User: A lone tryptophan lies among leucines and an isoleucine on the strands and loops of my target site, part of a PilZ domain-containing protein from Pseudomonadota. What makes a nanobody better against it?

The target is: MSTPYPNLKPVLVELRLDEVDSRGGAVAEMIASTARPMALSISPELMWYGFVLNDRGITRITPGTRAHCTISFINHDGAKEVFPCGRVAAFGDGSSTKGLIRIIRFD

The starting nanobody is: QLQLVESGGGLVQAGGSMRLSCAASGFGAYTIYGWHRQAPGKQRELVAKIFLDATYYDDSVKGRFTISRDNTKNTVYLQMNSLKVEDTAVYYCAAYLISGFGFTTYWGQGTQVTVSS

Here is the predicted structure of the unmutated complex.
């Protein structure tokens, strides 16, 4: 089966989706076709890096769960420079954090 | 209630070392912490940031200063080695929280570091 975004480069992560975001709101299910999350880097500036869920088998993630899955950053090369393997980053929608990703492997 | 309390500043000779502490309360697990400093007559400037296992340092302190965090004590540290007179400043702990489309910065009251020649 193809990934949802076959022209984007894959990154293997562990993704943990919270039940409650950093503002106290309920976190919605993460759906590959619609979710546009962003991962936070602190180096050299506080910057967000947009990504999509881009996995062959996992097209949605329920709040309160974790998954090993494939994502793709919109700016792959920029993200690779700031998120080394093993790095844990918060992600959200730019107004609140909704979970964590741990970078396992850039492909 | 959100609170940042710095301690550990004082007088130290050039070449010496000092460790600053910042006790943080009321902040969540996804909080970015930093240290800034402000010398007399200058603007407050970033020294270092920490988020989870990521750190960042201003070039002026790289290799001499180390930021770290003890999650069990909710405390952020700045270890300052090879101190120079130019490092003399009030040092402020900062927390950066997501707020709308940007960040809100919370500041401590500051702790004076004076490096004598």
């Amino acid at each position: 089966m193809s990934t949802p975004y076959p022209n984007l480069k894959p990154v293997l992560v562990e993704l943990r989706l919270d039940e409650v975001d950093s503002r106290g709101g309920a976190v919605a299910e993460m759906i590959a076709s619609t979710a546009r999350p962003m991962a936070l880097s602190i180096s050299p500036e506080l910057m967000w890096y947009g990504f999509v869920l881009n996995d062959r088998g996992i097209t949605r993630i329920t709040p309160g769960t974790r998954a090993h899955c494939t994502i793709s950053f919109i700016n792959h090369d920029g993200a690779k420079e700031v998120f080394p393997c093993g790095r844990v980053a918060a992600f959200g929608d730019g107004s609140s954090t909704k979970g964590l990703i741990r970078i396992i492997r850039f492909d | 209630q959100l609170q940042l309390v710095e301690s550990g500043g004082g007088l130290v000779q050039a070449g010496g070392s000092m460790r600053l502490s910042c006790a943080a309360s009321g902040f969540g697990a996804y909080t970015i912490y930093g240290w800034h400093r402000q010398a007399p007559g200058k603007q407050r400037e970033l020294v270092a940031k920490i988020f989870l296992d990521a750190t960042y340092y201003d070039d002026s302190v790289k290799g001499r200063f180390t930021i770290s965090r003890d999650n069990t004590k909710n405390t952020v540290y700045l270890q300052m080695n090879s101190l120079k007179v130019e490092d003399t400043a009030v040092y402020y702990c900062a927390a950066y929280l997501i707020s709308g489309f940007g960040f809100t910065t919370y500041w401590g009251q500051g702790t004076q570091v004076t490096v004598s020649s």

Expert: The structures and binding effects discussed here are a prediction model's plausible guesses, and none is measured. Numbering runs sequentially along each chain, with no antibody scheme.

In the binder's CDR1, Y30 hydrogen-bonds to target D18, and I32 rests against target L40, I42 and L46. CDR2 gathers around target I42, with binder K49 hydrogen-bonding to the backbone there and at target P44. CDR3 covers target L40, L46 and the tryptophan, W48. Each design is made from the best so far, the incumbent, and compared with it.

User: What happens with I32→W and Y56→F in the binder?

Expert: The modelled interaction gets much weaker. The design has no reliable pose, so its new contacts are unknown. Tryptophan may be too bulky for the space I32 fills among target L40, I42 and L46. However, CDR2's Y56 also loses its hydroxyl beside target S43 and P44, so the blame cannot be assigned.

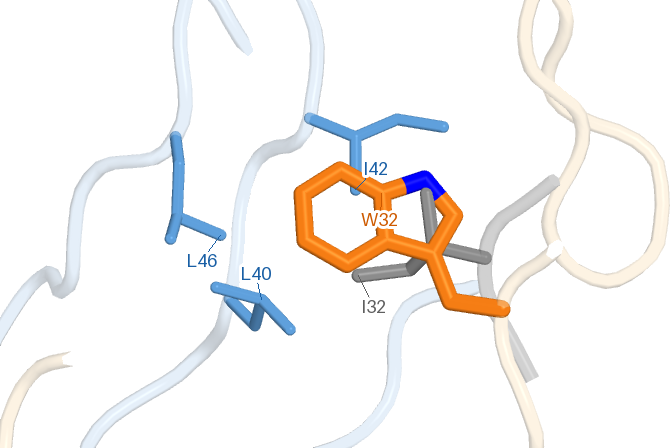
I32→W beside target L40, I42 and L46, with the old side chain gray, the new one orange and target residues blue. These views use one predicted model apiece and draw its polar contacts as dashes; some don't hold up in repeat predictions, and the text doesn't count them.

User: How about F51→D with Y56→A?

Expert: This CDR2 pair is predicted to destabilize the complex. F51 originally lies against target I42 and A90, and Y56 against target S43 and P44. The variant cannot be placed with confidence, but removing both rings and bringing a charge to a nonpolar surface plausibly costs packing.

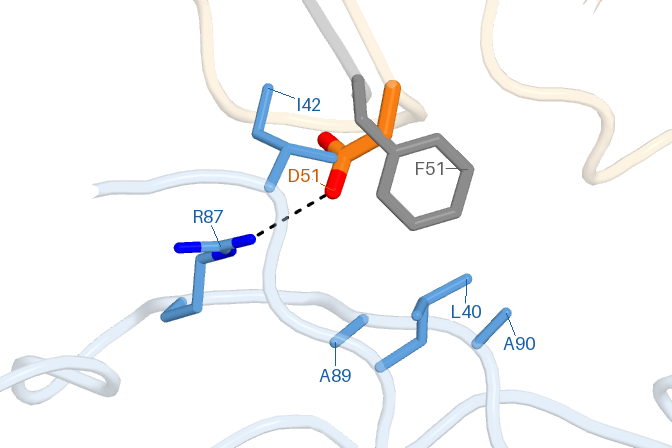
F51→D with target L40, I42, R87, A89 and A90.

User: And F51→P alone?

Expert: It is predicted to be very harmful, and no dependable pose emerges. Proline probably cannot replace the phenyl ring against target I42 and A90, and its constrained backbone may also distort CDR2.

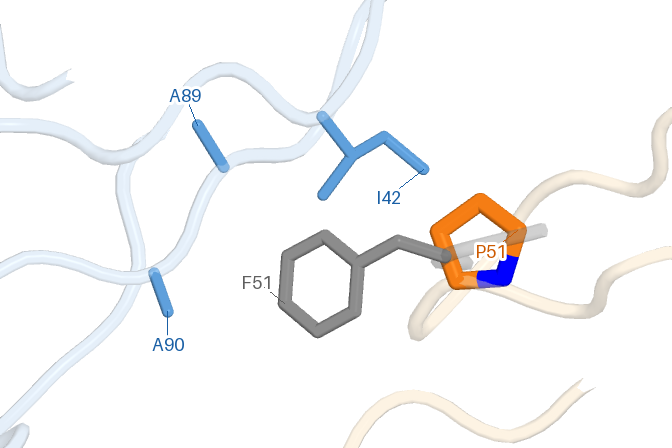
F51→P near target I42, A89 and A90.

User: What do Y30→N, F51→T and Y56→W do together?

Expert: They greatly weaken the modelled interaction and leave the binding arrangement uncertain. Besides its bond to target D18, Y30 covers target T97, G99 and L100. Shrinking both it and F51 likely strips away nonpolar contact, while tryptophan adds bulk by target S43 and P44. Their individual effects cannot be separated.

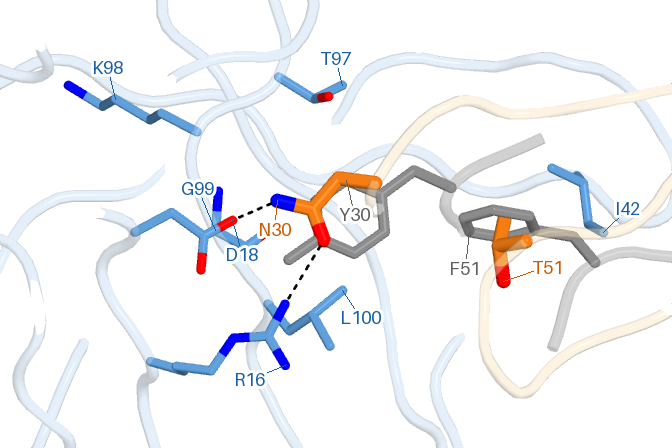
Y30→N and F51→T among target R16, D18, I42, T97, K98, G99 and L100.

User: What about A54→V?

Expert: The mutation is predicted to be harmless, with no gain, so the starting design remains the incumbent. At this CDR2 position, valine touches target I42 and R87 just as alanine does. Nearby, binder F51 and L52 pick up target L100, while L52 leaves target V88. There seems to be room for a slightly larger side chain.

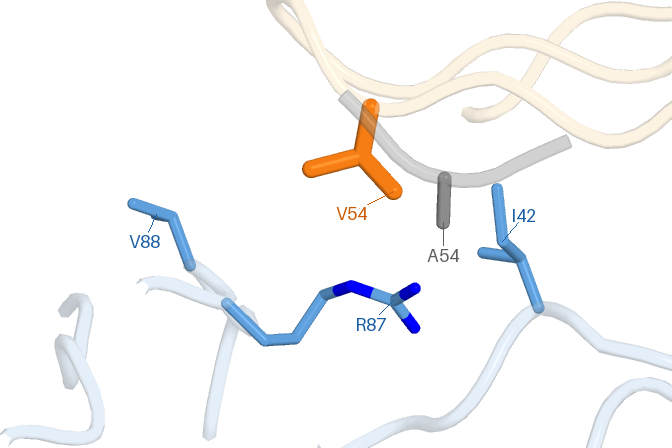
A54→V beside target I42, R87 and V88.

User: And Y33→F?

Expert: The modelled interaction is essentially unchanged. Neither ring at this CDR1 position makes lasting contact with the target, which may explain why the hydroxyl is dispensable. In CDR3, contact with target L40 simply passes from binder F103 to I98.

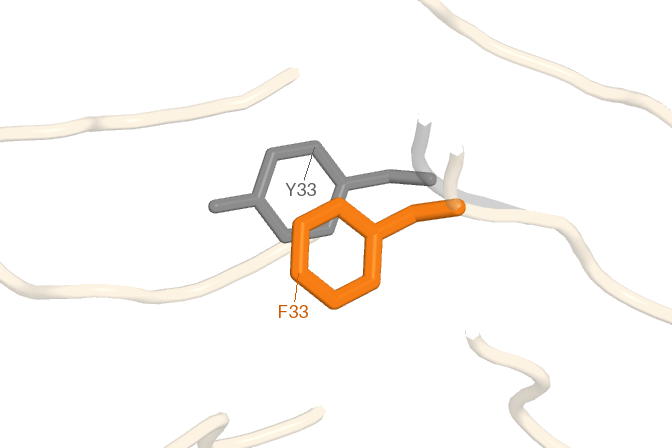
Y33→F, with no target residue close enough to draw.

User: What comes of I50→K with T55→R?

Expert: Predicted stability stays about level. Both CDR2 positions only graze target I42, before and after, so the new positive charges probably stay clear of the packed interface.

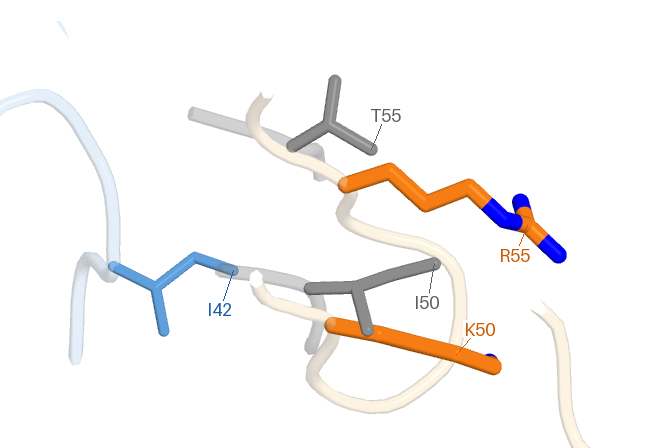
I50→K and T55→R near target I42.

User: How does A54→Q fare?

Expert: It is predicted to be neutral. Glutamine keeps alanine's packing against target I42 and R87, and adds hydrogen bonds to R87 and the I42 backbone. Meanwhile, binder K49 loses its bond to the backbone of target P44. That loss, or the cost of taking water away from an amide, may cancel the gain.

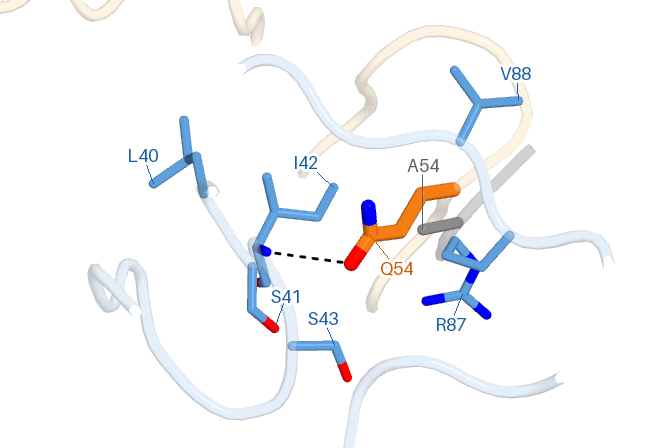
A54→Q with target L40, S41, I42, S43, R87 and V88.

User: And I50→R by itself?

Expert: This also leaves the modelled interaction much as it is. Arginine, like isoleucine and lysine, merely brushes target I42, suggesting that the position contributes little. None of the mutations so far is carried forward.

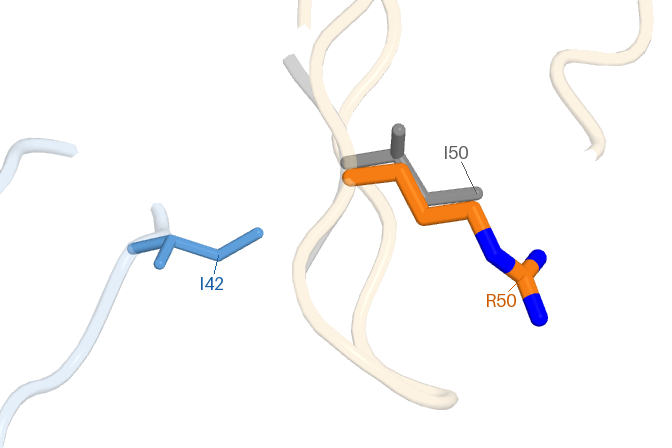
I50→R next to target I42.

User: What about A54→L, I98→F and G100→A?

Expert: Together they are predicted to be harmful, and the pose is unresolved. Each adds bulk: at position 54 by target I42 and R87, at CDR3's 98 against target W48, and at 100 near target G94 and S95. Crowding or lost glycine flexibility could be responsible.

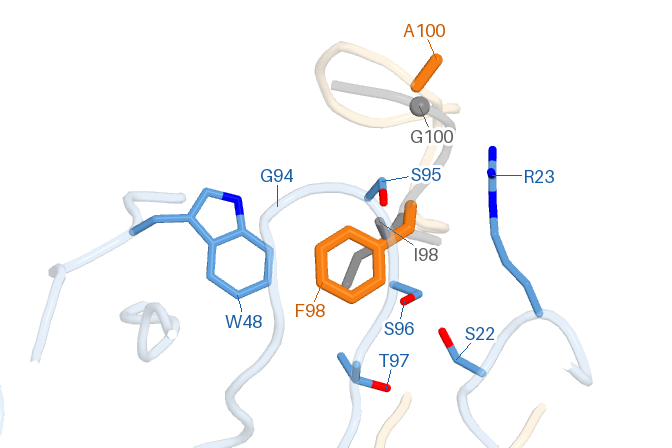
I98→F and G100→A laid onto the earlier design's pose, with target S22, R23, W48 and G94 through T97.

User: What does I32→V do?

Expert: The modelled interaction gets much stronger, and this design becomes the incumbent. Valine keeps the contacts with target I42 and L46 but no longer reaches target L40. A lost contact does not itself explain the gain. One reading is that isoleucine crowds this spot, and a branched hydrophobic side chain with one carbon fewer lets the surfaces settle together.

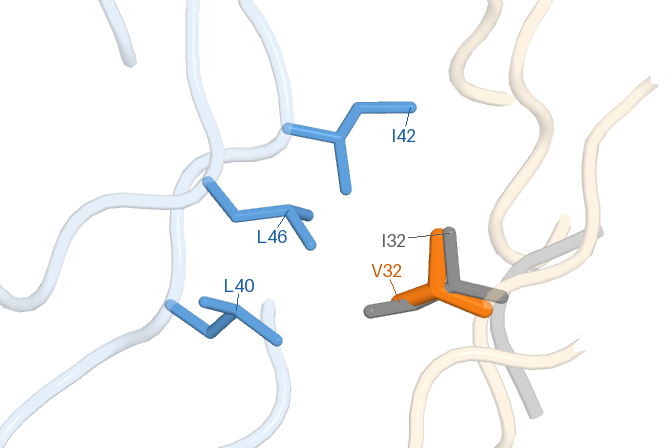
I32→V beside target L40, I42 and L46.

User: What about F51→L with F101→L?

Expert: The pair is predicted to stabilize the complex, and both mutations join V32 in the incumbent. In the V32 design, F51 touches target I42, A89, A90 and L100. Leucine instead meets target L40 and I42, while binder Y30 picks up target A90. In CDR3, position 101 keeps target M38 and gives up target G94. Smaller hydrophobic groups may fit more easily, but neither mutation can be credited alone.

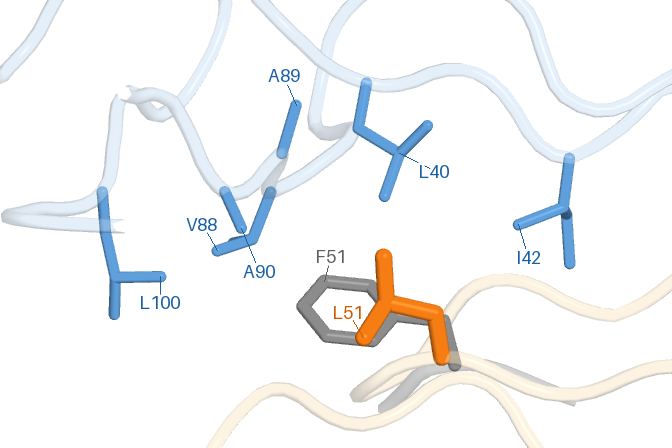
F51→L among target L40, I42, V88, A89, A90 and L100.

User: How do Y30→A, G100→R and L101→T turn out?

Expert: They are predicted to be severely harmful, with no trustworthy pose. The incumbent's Y30 hydrogen-bonds to target R16 and D18 and lies over target A90, T97, G99 and L100, a reach that alanine cannot match. Arginine near target G94 and a more polar residue against target M38 may add to the damage.

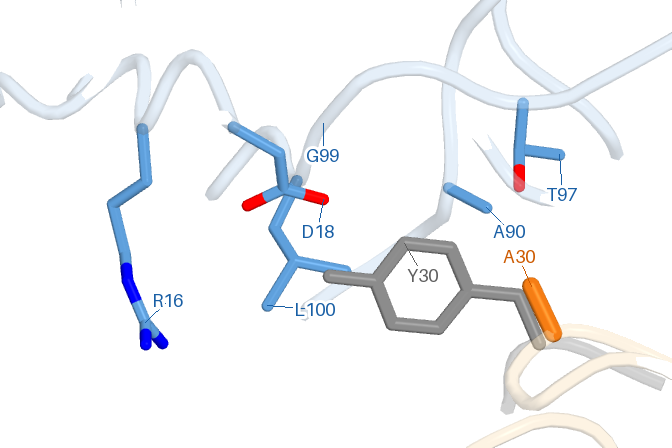
Y30→A with target R16, D18, A90, T97, G99 and L100.

User: And L52→D with F103→Y?

Expert: The modelled complex is strongly destabilized. CDR2's L52 sits against target L100, whereas aspartate only skims target V88 and L100. CDR3's F103 spans target L40, L46 and W48, but tyrosine retains only L46. Binder L51 also loses target L40, and binder I98 loses target S95 and S96. A new backbone hydrogen bond between binder G100 and target G94 does not compensate. Both mutations bring polar groups to greasy surfaces, so either could be responsible.

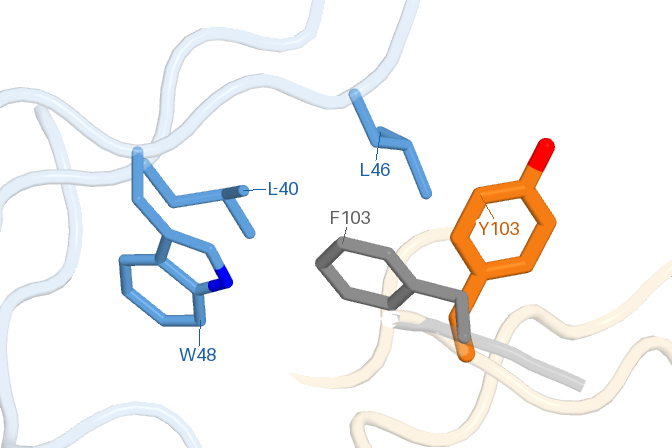
F103→Y beside target L40, L46 and W48.

User: What happens with I98→N, G100→S and F103→T?

Expert: These CDR3 mutations make the modelled interaction far weaker. Position 98 shifts from target W48, S95 and S96 to target L40 and L46, while T103 keeps just a glancing contact with L46. S100 gains a backbone hydrogen bond to target G94 and touches target M38, which binder L101 releases. Neither position 98 nor 103 now covers target W48, a likely reason for the decline.

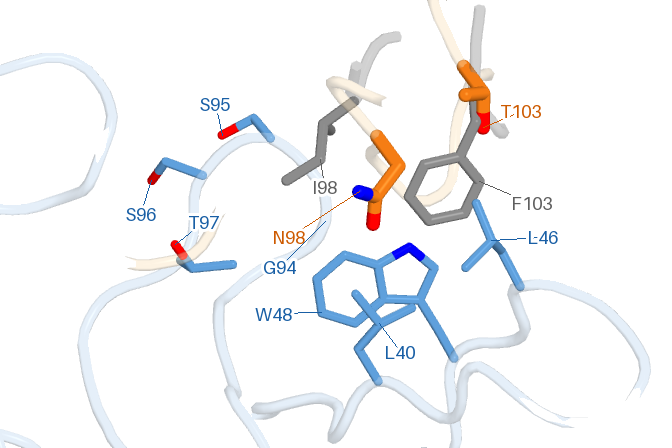
I98→N and F103→T with target L40, L46, W48 and G94 through T97.

User: What about A29→K, L51→F and G100→S?

Expert: Together they are predicted to be helpful, and the design becomes the incumbent. In CDR1, A29 has no persistent partner, whereas lysine forms a salt bridge with target D18. The restored F51 keeps target I42 and trades target L40 for A89, A90 and L100, as binder Y30 lets go of target A90. S100 lacks even glycine's faint contact with target G94. The salt bridge is an appealing explanation, but no design isolates it.

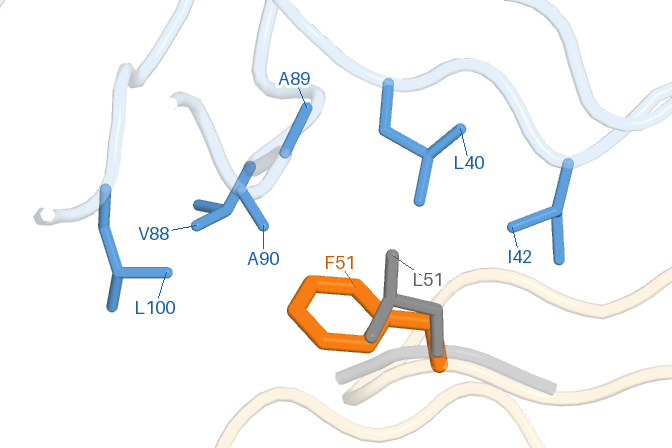
L51→F among target L40, I42, V88, A89, A90 and L100.

User: And Y30→R, Y56→R and L101→D?

Expert: This combination is predicted to destabilize the complex greatly. R30 forms a salt bridge with target D18 and keeps target G99 and L100, but loses target T97, and binder K29 loses its own bridge. R56 stays against target S43 and P44 and bonds to the P44 backbone, while binder K49 loses that bond. Binder F51 also leaves target L100, and position 101 has no regular contact before or after. The arginines appear to displace existing interactions, although the mutations' shares are unknown.

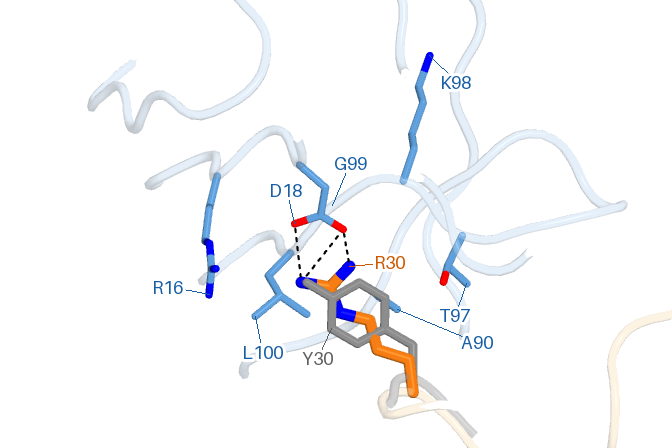
Y30→R near target R16, D18, A90 and T97 through L100.

User: Which design is best overall?

Expert: The one carrying A29→K, I32→V, G100→S and F101→L, with position 51 back at phenylalanine. Its interface is confidently predicted, and its modelled interaction is far stronger than the start's.

Its sequence is: QLQLVESGGGLVQAGGSMRLSCAASGFGKYTVYGWHRQAPGKQRELVAKIFLDATYYDDSVKGRFTISRDNTKNTVYLQMNSLKVEDTAVYYCAAYLISSLGFTTYWGQGTQVTVSS

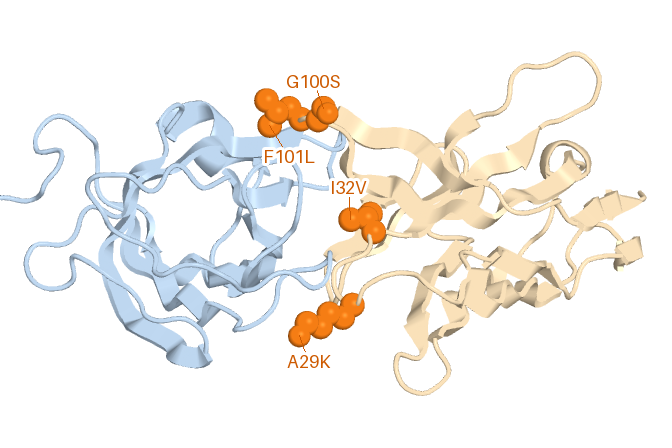
The whole final complex, with the target pale blue, the binder pale orange and side chains that differ from the start as orange spheres.

User: So what does this target want from a binder?

Expert: The predictions favor closely fitted hydrophobic packing bordered by polar contacts. Binder position 32 does best with valine against target I42 and L46, the only gain traced to a single mutation. Position 51 suits phenylalanine or leucine, with L52 beside it, while I98 and F103 keep target W48 covered. Binder Y56 and Y96 lie along the target loop from S43 to L46. Around target D18, the favored arrangement is binder Y30, offering both a ring and a hydrogen bond, alongside a positive K29. Binder K49 holds the backbone of target I42 and P44.

Binder positions 33, 50, 54 and 55 tolerate some changes without predicted benefit. The predictions disfavor proline at 51 and, on the less certain evidence of combined mutations, bulk at 32, loss of the Y30 ring, and polar replacements at 51, 52, 98 or 103.